# A nanobody against a Brevundimonas head-tail joining protein

Target, a putative head-tail joining protein from Brevundimonas (possibly one domain of it): MRLGRLDTFIEIVRNGEIGRDEFNTPIYGEAVVVEAMAERVQQSGREYLAADGVQASRRIVFRTHRQPDIRLTDHVRMDGALLNIREVRPVGRLHMELHTEGAAS

Starting nanobody: EVQLQASGGGLVQPGGSLRLSCAASGIISSILATSWYRQAPGKQREVVATITRRGAIYYQDSVEGRFTISRDMAKNTVYLQMNSLKPEDTAVYFCNAKARLGGTVDYWGQGTQVTVSS

In silico complex, binder last:
């Protein structure tokens, strides 16, 4: 870990039932389950070929304080962009890393 | 948009205390986190302490145990209580707010000088 500043605001978001309408029909959407400050400890880009041409993706590793109940189906939101969680890795007793991937920005 | 007014800096002896205030106005509901940063001469600006909208608190290692960030929701003001001040705490201190406007936008207050010297 080469960068040591908790200056990045991130959200962990989860899709599911968020309420019901006036007809008792489920409404599905995203909810913010965690708001945290994180350090970007690694960032890299990757290019791949898709049906409509070359596309790019971005991998970012976030280090933050340990949070319970983070799921691989959750997303990290940073600056309005959603990033897929590929791995949740404990780091010592008090911290964790979120290994994420999303569209390059 | 958000406007920030920082105050409370000054000259103190080593071991002394100061309390900085950061009063926010404008679209307060857009604020996701409020932070104090500092910049010493010839050094990069660094984050010192942060309090998030939901109340999570973060400190730089060098100040943890000596500085306390807090807020008064009624006054829309975030405080940095700085105790046991050392000469290496000498810097211009800046208040920052991260706000949601589509993405995340940073707003900065004017700096307030803190000088710790005998």
């Amino acid at each position: 870990m080469r960068l040591g500043r908790l200056d990045t605001f991130i959200e962990i978001v989860r899709n599911g039932e968020i309420g019901r309408d006036e007809f008792n029909t489920p409404i599905y959407g995203e909810a913010v389950v965690v708001e945290a400050m994180a350090e970007r400890v690694q960032q890299s880009g990757r290019e791949y070929l898709a049906a409509d041409g070359v596309q790019a993706s971005r991998r970012i590793v976030f280090r933050t304080h340990r949070q319970p109940d983070i799921r691989l189906t959750d997303h990290v939101r940073m600056d309005g962009a959603l990033l897929n969680i590929r791995e949740v890795r404990p780091v010592g007793r008090l911290h964790m890393e979120l290994h994420t991937e999303g569209a390059a920005s | 948009e958000v406007q920030l007014q920082a105050s409370g800096g000054g000259l103190v002896q080593p071991g002394g205390s100061l309390r900085l205030s950061c009063a926010a106005s404008g679209i307060i509901s857009s604020i996701l986190a409020t932070s104090w940063y500092r910049q010493a001469p010839g050094k990069q600006r660094e984050v010192v302490a942060t309090i998030t909208r939901r109340g999570a608190i973060y400190y730089q290692d060098s100040v943890e145990g000596r500085f306390t960030i807090s807020r008064d929701m009624a006054k829309n003001t975030v405080y940095l209580q700085m105790n046991s001040l050392k000469p290496e705490d000498t810097a211009v201190y800046f208040c920052n707010a991260k706000a949601r406007l589509g993405g995340t936008v940073d707003y900065w207050g004017q700096g307030t000088q803190v000088t710790v010297s005998s």

The site is mostly β-strand, with hydrophobic Phe9 and Met37 among the target's acidic Glu11, Glu35 and Asp79. The nanobody's CDR1 meets Phe9, CDR2 follows the stretch from Val32 to Met37, and CDR3 reaches Asp7, Glu11 and Asp79. Numbering is sequential along each chain, not by an antibody scheme.

All structures and effects on binding here come from computed models of the complex, not from measurement. Each mutant is built on and compared with the template, meaning the best design so far.

## The three CDRs and the target's strands

L32V is expected to hurt. The binder's Leu32 rests against the target's Phe9, and the shorter valine may fall short of the ring. The mutant has no reliable docked structure to check this against.

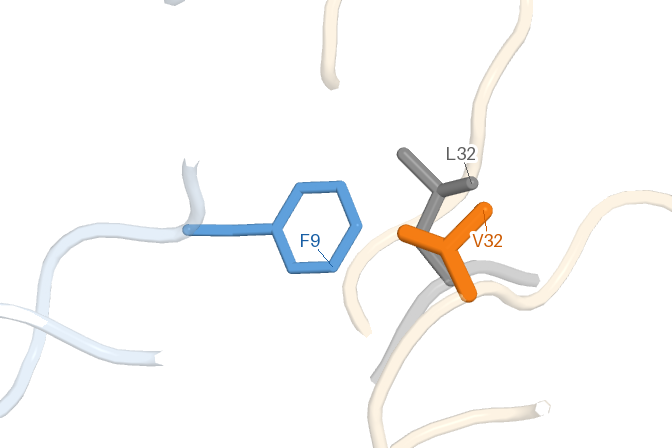
L32V near the target's Phe9, with the old side chain gray, the new one orange and target residues blue. Dashes in these pictures mark polar contacts in a single prediction; the discussion ignores those that don't recur across predictions.

R53N/T104Y is strongly disfavored by the calculation. It removes Arg53's salt bridge to the target's Glu35 and puts a large ring where Thr104 touches Asp79. The model cannot place this mutant with confidence, and either mutation could be responsible.

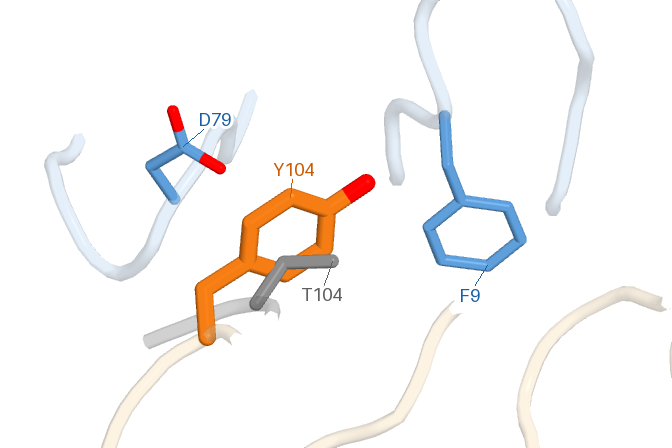
T104Y overlaid on the template's pose, with the target's Phe9 and Asp79.

K98D is much less likely to bind, by the model. The binder's Lys98 hydrogen-bonds to the backbone of the target's Asp7. Aspartate cannot donate that bond and brings negative charge to an acidic neighborhood, which may be why no clear pose emerges.

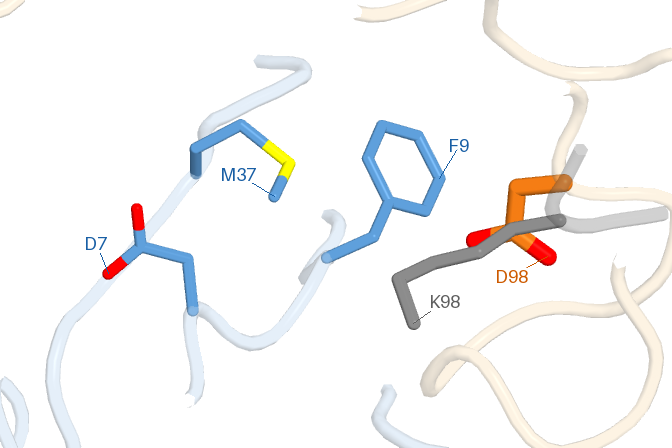
K98D with the target's Asp7, Phe9 and Met37.

The calculation disfavors T104N. Asparagine is more polar than threonine and may sit less well against the target's Asp79, though the docking is too uncertain to tell.

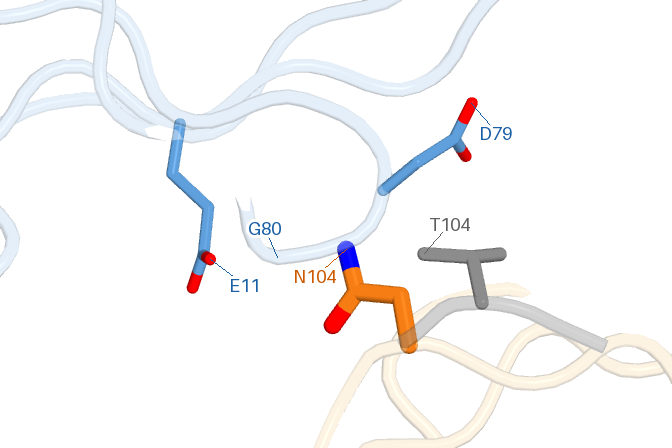
T104N beside the target's Glu11, Asp79 and Gly80.

R54K/T104N is also expected to hurt, and yields no dependable pose. The binder's Arg54 forms a salt bridge with the target's Glu35 and a hydrogen bond to the Val32 backbone. Lysine keeps the charge with fewer donor groups, but T104N is already unfavorable alone, so this says little about position 54.

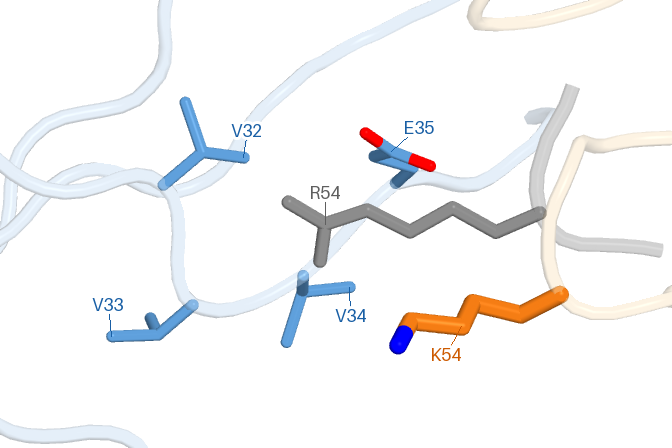
R54K alongside the target's Val32 through Glu35.

By the model, L32I/R54N is less likely to bind. Isoleucine changes the shape presented to the target's Phe9, while asparagine gives up the salt bridge to Glu35. With the geometry unresolved, the two effects cannot be separated.

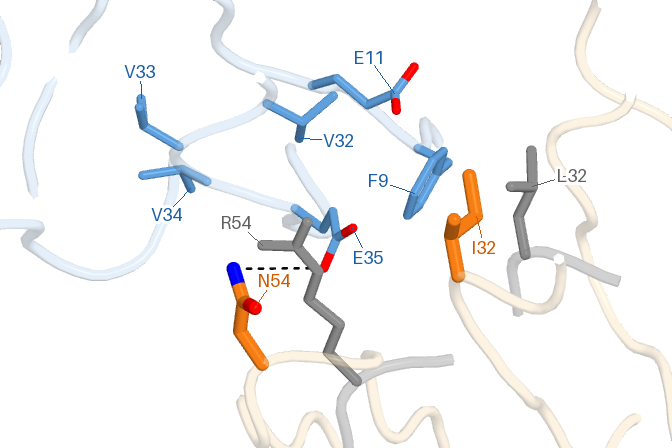
L32I/R54N with the target's Phe9, Glu11 and Val32 through Glu35.

A33L/R100H is expected to hurt badly. The binder's Ala33 only grazes the target's Phe9 and Met37, and Arg100 pairs with Glu11 while lying near the like-charged Arg77. Crowding by leucine or loss of the ion pair could each explain why the model finds no convincing arrangement.

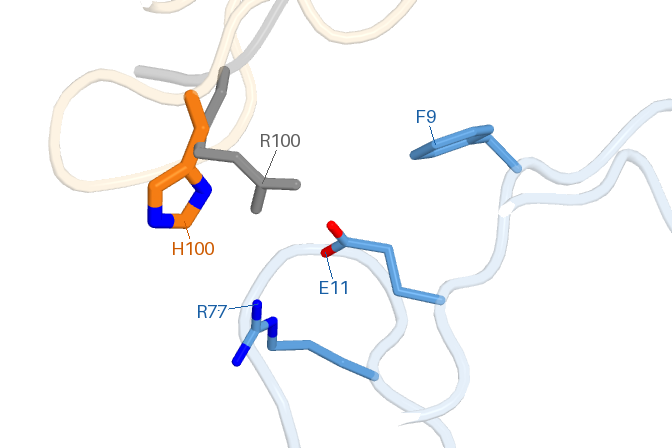
R100H near the target's Phe9, Glu11 and Arg77.

R54L is disfavored. Leucine can offer no side-chain hydrogen bond to the target's Glu35 or the nearby backbone, and its placement is uncertain. The likely lesson is that this strand prefers a polar partner here.

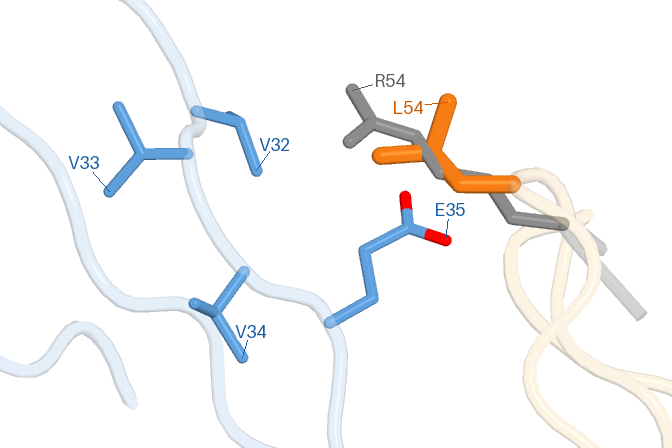
R54L next to the target's Val32 through Glu35.

With K98M, the model makes binding much less likely and settles on no pose. Methionine is about as long as lysine but lacks the amine that reaches the target's Asp7 backbone. Together with K98D, this suggests that the charged tip matters in this template.

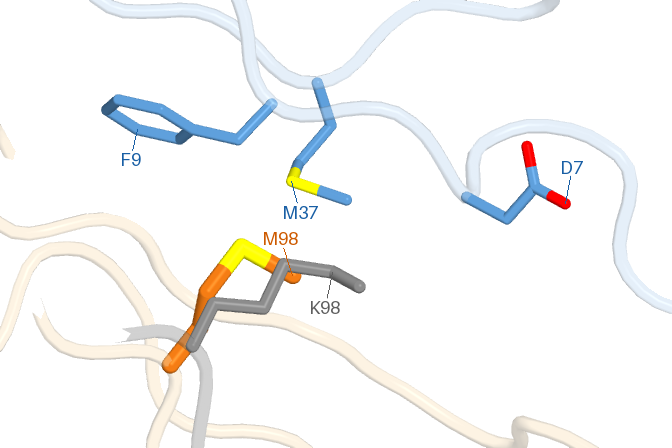
K98M among the target's Asp7, Phe9 and Met37.

R100Y/G102E is expected to make little difference. Tyr100 lies against the target's Gly80, giving up both the Glu11 salt bridge and the unfavorable approach to Arg77. Glu102 finds no lasting partner, where glycine had brushed Gly80.

Elsewhere, the binder's Glu46 reaches the target's Gly4, and Thr52 touches and hydrogen-bonds to Glu35. Tyr58 loses its bond to the Met37 backbone and Thr104 leaves Asp79. Gains and losses seem to cancel, and the template stays.

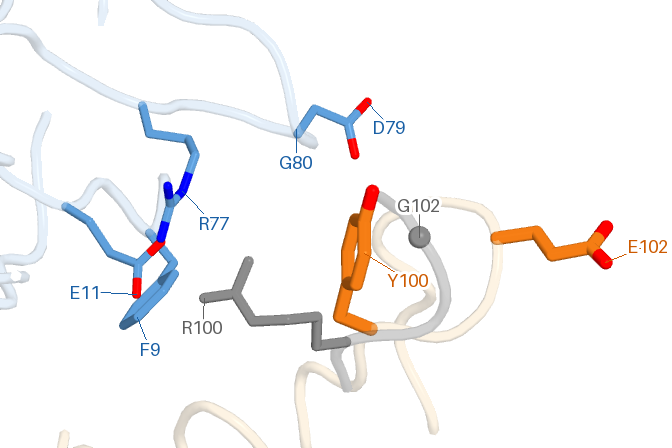
R100Y/G102E with the target's Phe9, Glu11, Arg77, Asp79 and Gly80.

K98N/R100N is heavily disfavored and gives no trustworthy complex. It takes away the CDR3 side chains that bond to the target's Asp7 and Glu11. The earlier substitutions of Lys98 make that position a sufficient suspect, though this pair does not isolate it.

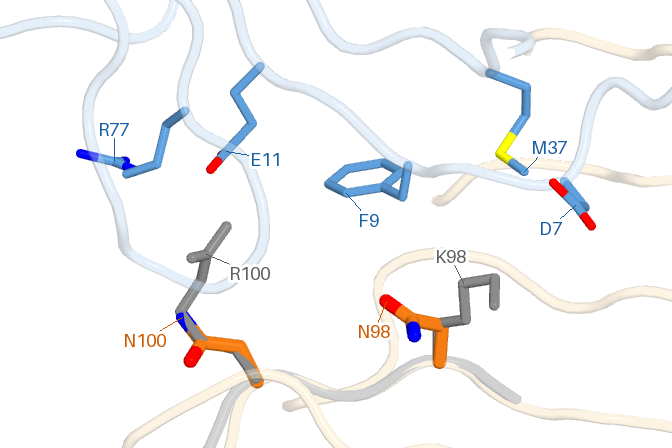
K98N/R100N overlaid on the template's pose, with the target's Asp7, Phe9, Glu11, Met37 and Arg77.

## Around Met37, Phe9 and Glu35

T50L/T104Y is favored by the calculation and becomes the template. Leu50 keeps threonine's contact with the target's Met37, now with a fully nonpolar side chain that should suit methionine. Tyr104 retains Asp79 and extends to Phe9.

The pose shifts as well. The binder's Leu32 gains contact with the target's Glu11, framework Val47 with Leu3, and Thr52 with Glu35. Tyr58 leaves His65, and Lys98 loses its Asp7 bond. Neither mutation can take sole credit. Since T104Y fared poorly alongside R53N, losing Arg53 may have been the problem there, or the tyrosine may need Leu50.

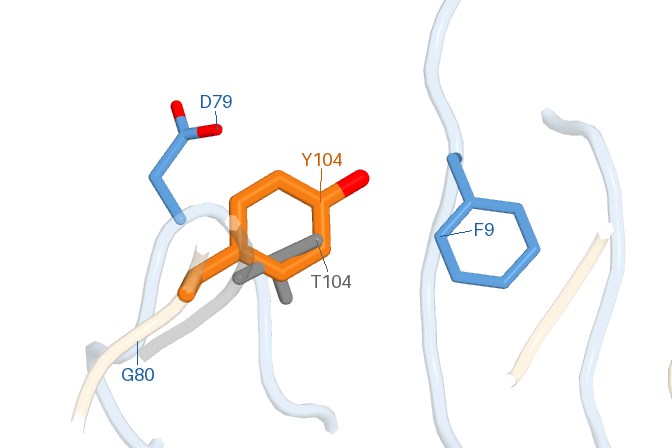
T104Y with the target's Phe9, Asp79 and Gly80, the previous binder overlaid on the new pose.

R54S/Y59F is expected to help, and both mutations carry forward. In the shifted pose, Arg54 bonds to the backbone of the target's Val32 and Val33 and pairs with Glu35. Ser54 trades that reach for hydrogen bonds to Glu35, including one through its own backbone. A small polar residue can apparently serve here without a positive charge.

Phe59 keeps tyrosine's backbone-to-backbone bonds with the target's Met1 and Leu3, which need no ring hydroxyl. The binder's Asp61 also gains a bond to the Gly4 backbone, and Tyr104 now touches and hydrogen-bonds to Glu11. How the benefit divides between the mutations is unknown.

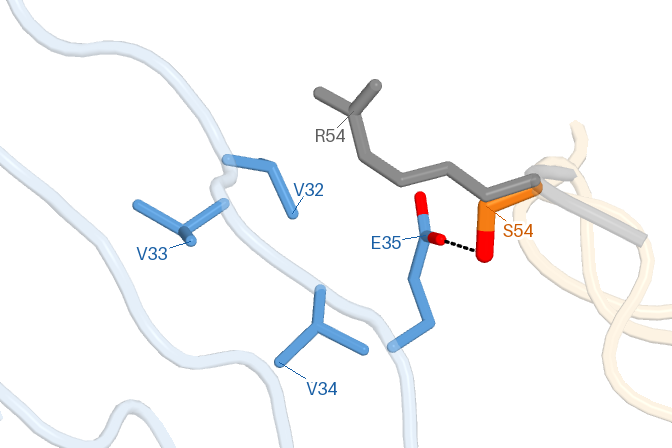
R54S beside the target's Val32 through Glu35.

L32D makes binding far less likely in the model, which can no longer dock the nanobody convincingly. Leu32 lies against the target's Phe9 and Glu11. A carboxylate there would probably cover the ring poorly and repel the glutamate.

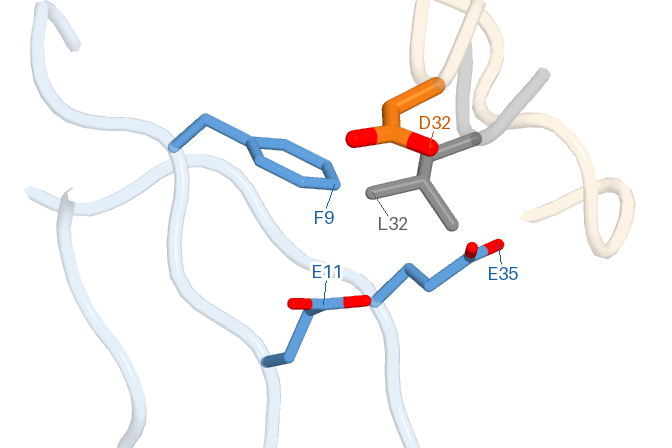
L32D near the target's Phe9, Glu11 and Glu35.

K98R/Y104R is expected to hurt a great deal. Arg98 keeps the contact that Lys98 now makes with the target's Phe9, and Arg53 gains some contact with Glu35. Arg104, however, only skims Asp79.

Tyr104 had been lying against Phe9, Glu11, Met78 and Asp79, with hydrogen bonds to Glu11, the Arg77 backbone and, through its own backbone, Asp79. Losing that network is the likelier cause, although K98R is not tested alone. Acidic neighbors do not guarantee that an arginine finds a salt bridge.

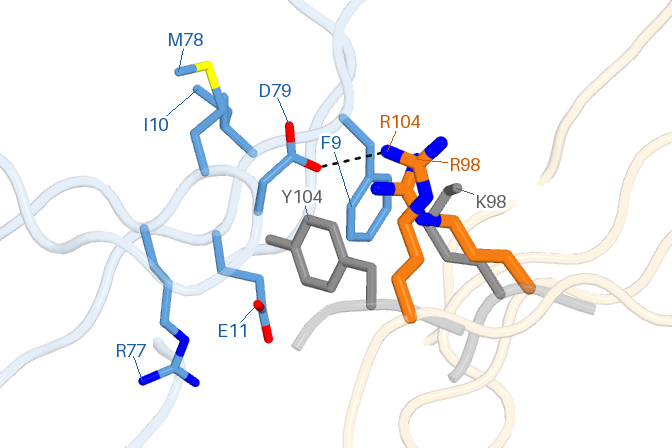
K98R/Y104R with the target's Phe9 through Glu11 and Arg77 through Asp79.

## The N-terminal segment and the Asp79 loop

A56I is more likely to bind, by the model, and becomes the template. Ala56 hardly reaches the target's Met1, whereas isoleucine nestles against both Met1 and Val34, plausibly filling a hydrophobic gap.

Its neighbors seem to settle too. The binder's Thr52 and Ser54 gain hydrogen bonds to the target's Glu35 backbone, and Ser54 touches Val34. Asp61 loses its bond to Gly4.

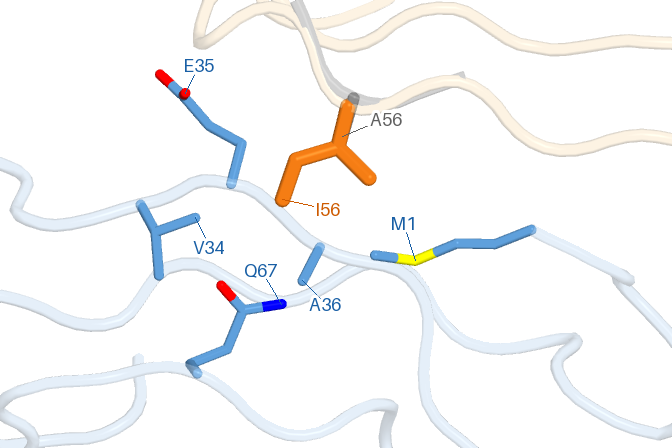
A56I among the target's Met1, Val34, Glu35, Ala36 and Gln67.

The calculation strongly disfavors Y58W. The binder's Tyr58 fits among the target's Met1, Leu3, Leu6, Ala36 and Met37 and hydrogen-bonds to the Met37 backbone. Tryptophan is bulkier and lacks the hydroxyl, so it probably does not fit, though no firm pose is available to show this.

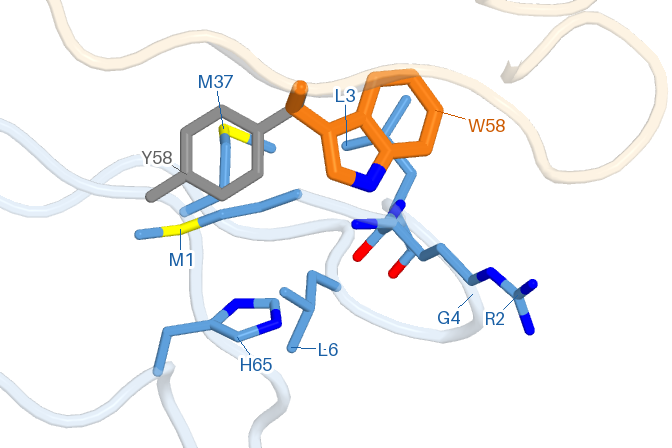
Y58W overlaid on the template's pose, with the target's Met1 through Gly4, Leu6, Met37 and His65.

Y104I is expected to hurt. Isoleucine keeps the contact with the target's Phe9 but loses those with Glu11, Arg77, Met78 and Asp79, and the binder's Tyr58 slips off Ala36. This single mutation suggests that tyrosine's reach and hydroxyl add something beyond hydrophobic bulk.

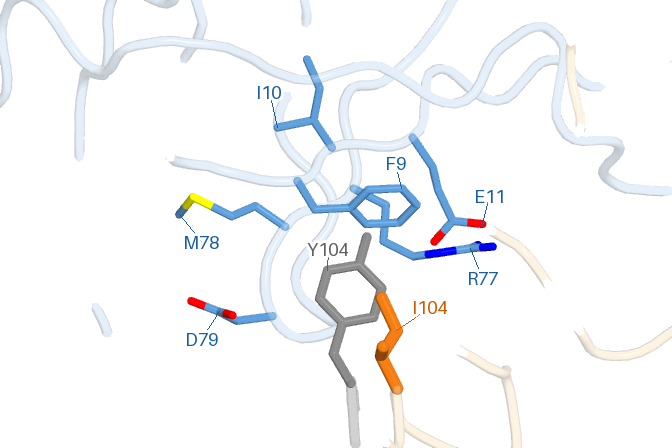
Y104I with the target's Phe9 through Glu11 and Arg77 through Asp79.

T52N/Y104V is much less likely to bind, by the model, and its pose is undetermined. Asparagine may disturb Thr52's fit against the target's Glu35 and its bond to that residue's backbone. Valine has even less reach than isoleucine at 104. Both could contribute.

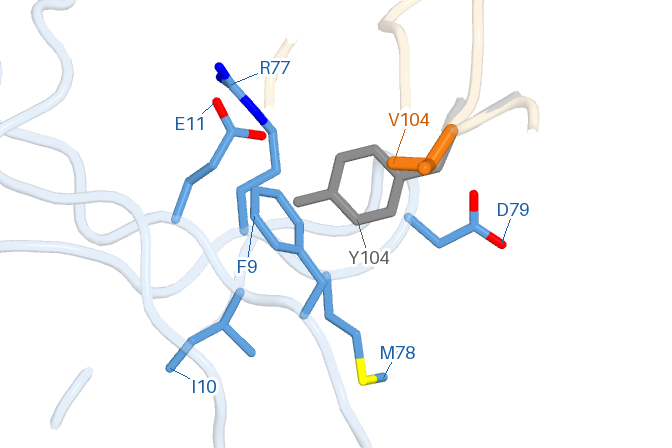
Y104V overlaid on the template's pose, with the target's Phe9 through Glu11 and Arg77 through Asp79.

## What this surface wants

The best design carries T50L/R54S/A56I/Y59F/T104Y. The calculation favors it by a wide margin over the start and is confident about its interface.

Its sequence: EVQLQASGGGLVQPGGSLRLSCAASGIISSILATSWYRQAPGKQREVVALITRSGIIYFQDSVEGRFTISRDMAKNTVYLQMNSLKPEDTAVYFCNAKARLGGYVDYWGQGTQVTVSS

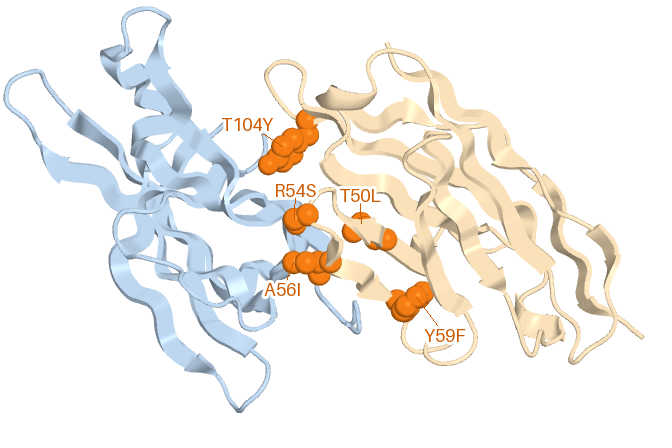
The final complex, with the target pale blue, the binder pale orange and side chains changed from the start as orange spheres.

The predictions favor a CDR2 that covers the target's hydrophobic residues while hydrogen-bonding to its backbone. That means Leu50 on Met37, Ile56 on Met1 and Val34, and Tyr58 between the N-terminal segment and Met37. The backbone of Ile57 and Phe59 pairs with that segment, while framework Val47 meets Leu3 and Glu64 forms a salt bridge with Arg2. The target's Glu35 is served by polar partners: Thr52, Arg53 and the small Ser54.

Around the target's Phe9, the favored binder residues are Leu32, Ala33, Lys98 and Tyr104, whose ring and hydrogen bonds link that patch to Glu11 and the stretch from Arg77 to Asp79. Arg100 pairs with Glu11 but looks more negotiable, perhaps because Arg77 is so close.

The predictions argue against a shorter or acidic residue at binder position 32, leucine at 54, tryptophan at 58, removing the positive charge at 98, and replacing Tyr104 with an aliphatic side chain.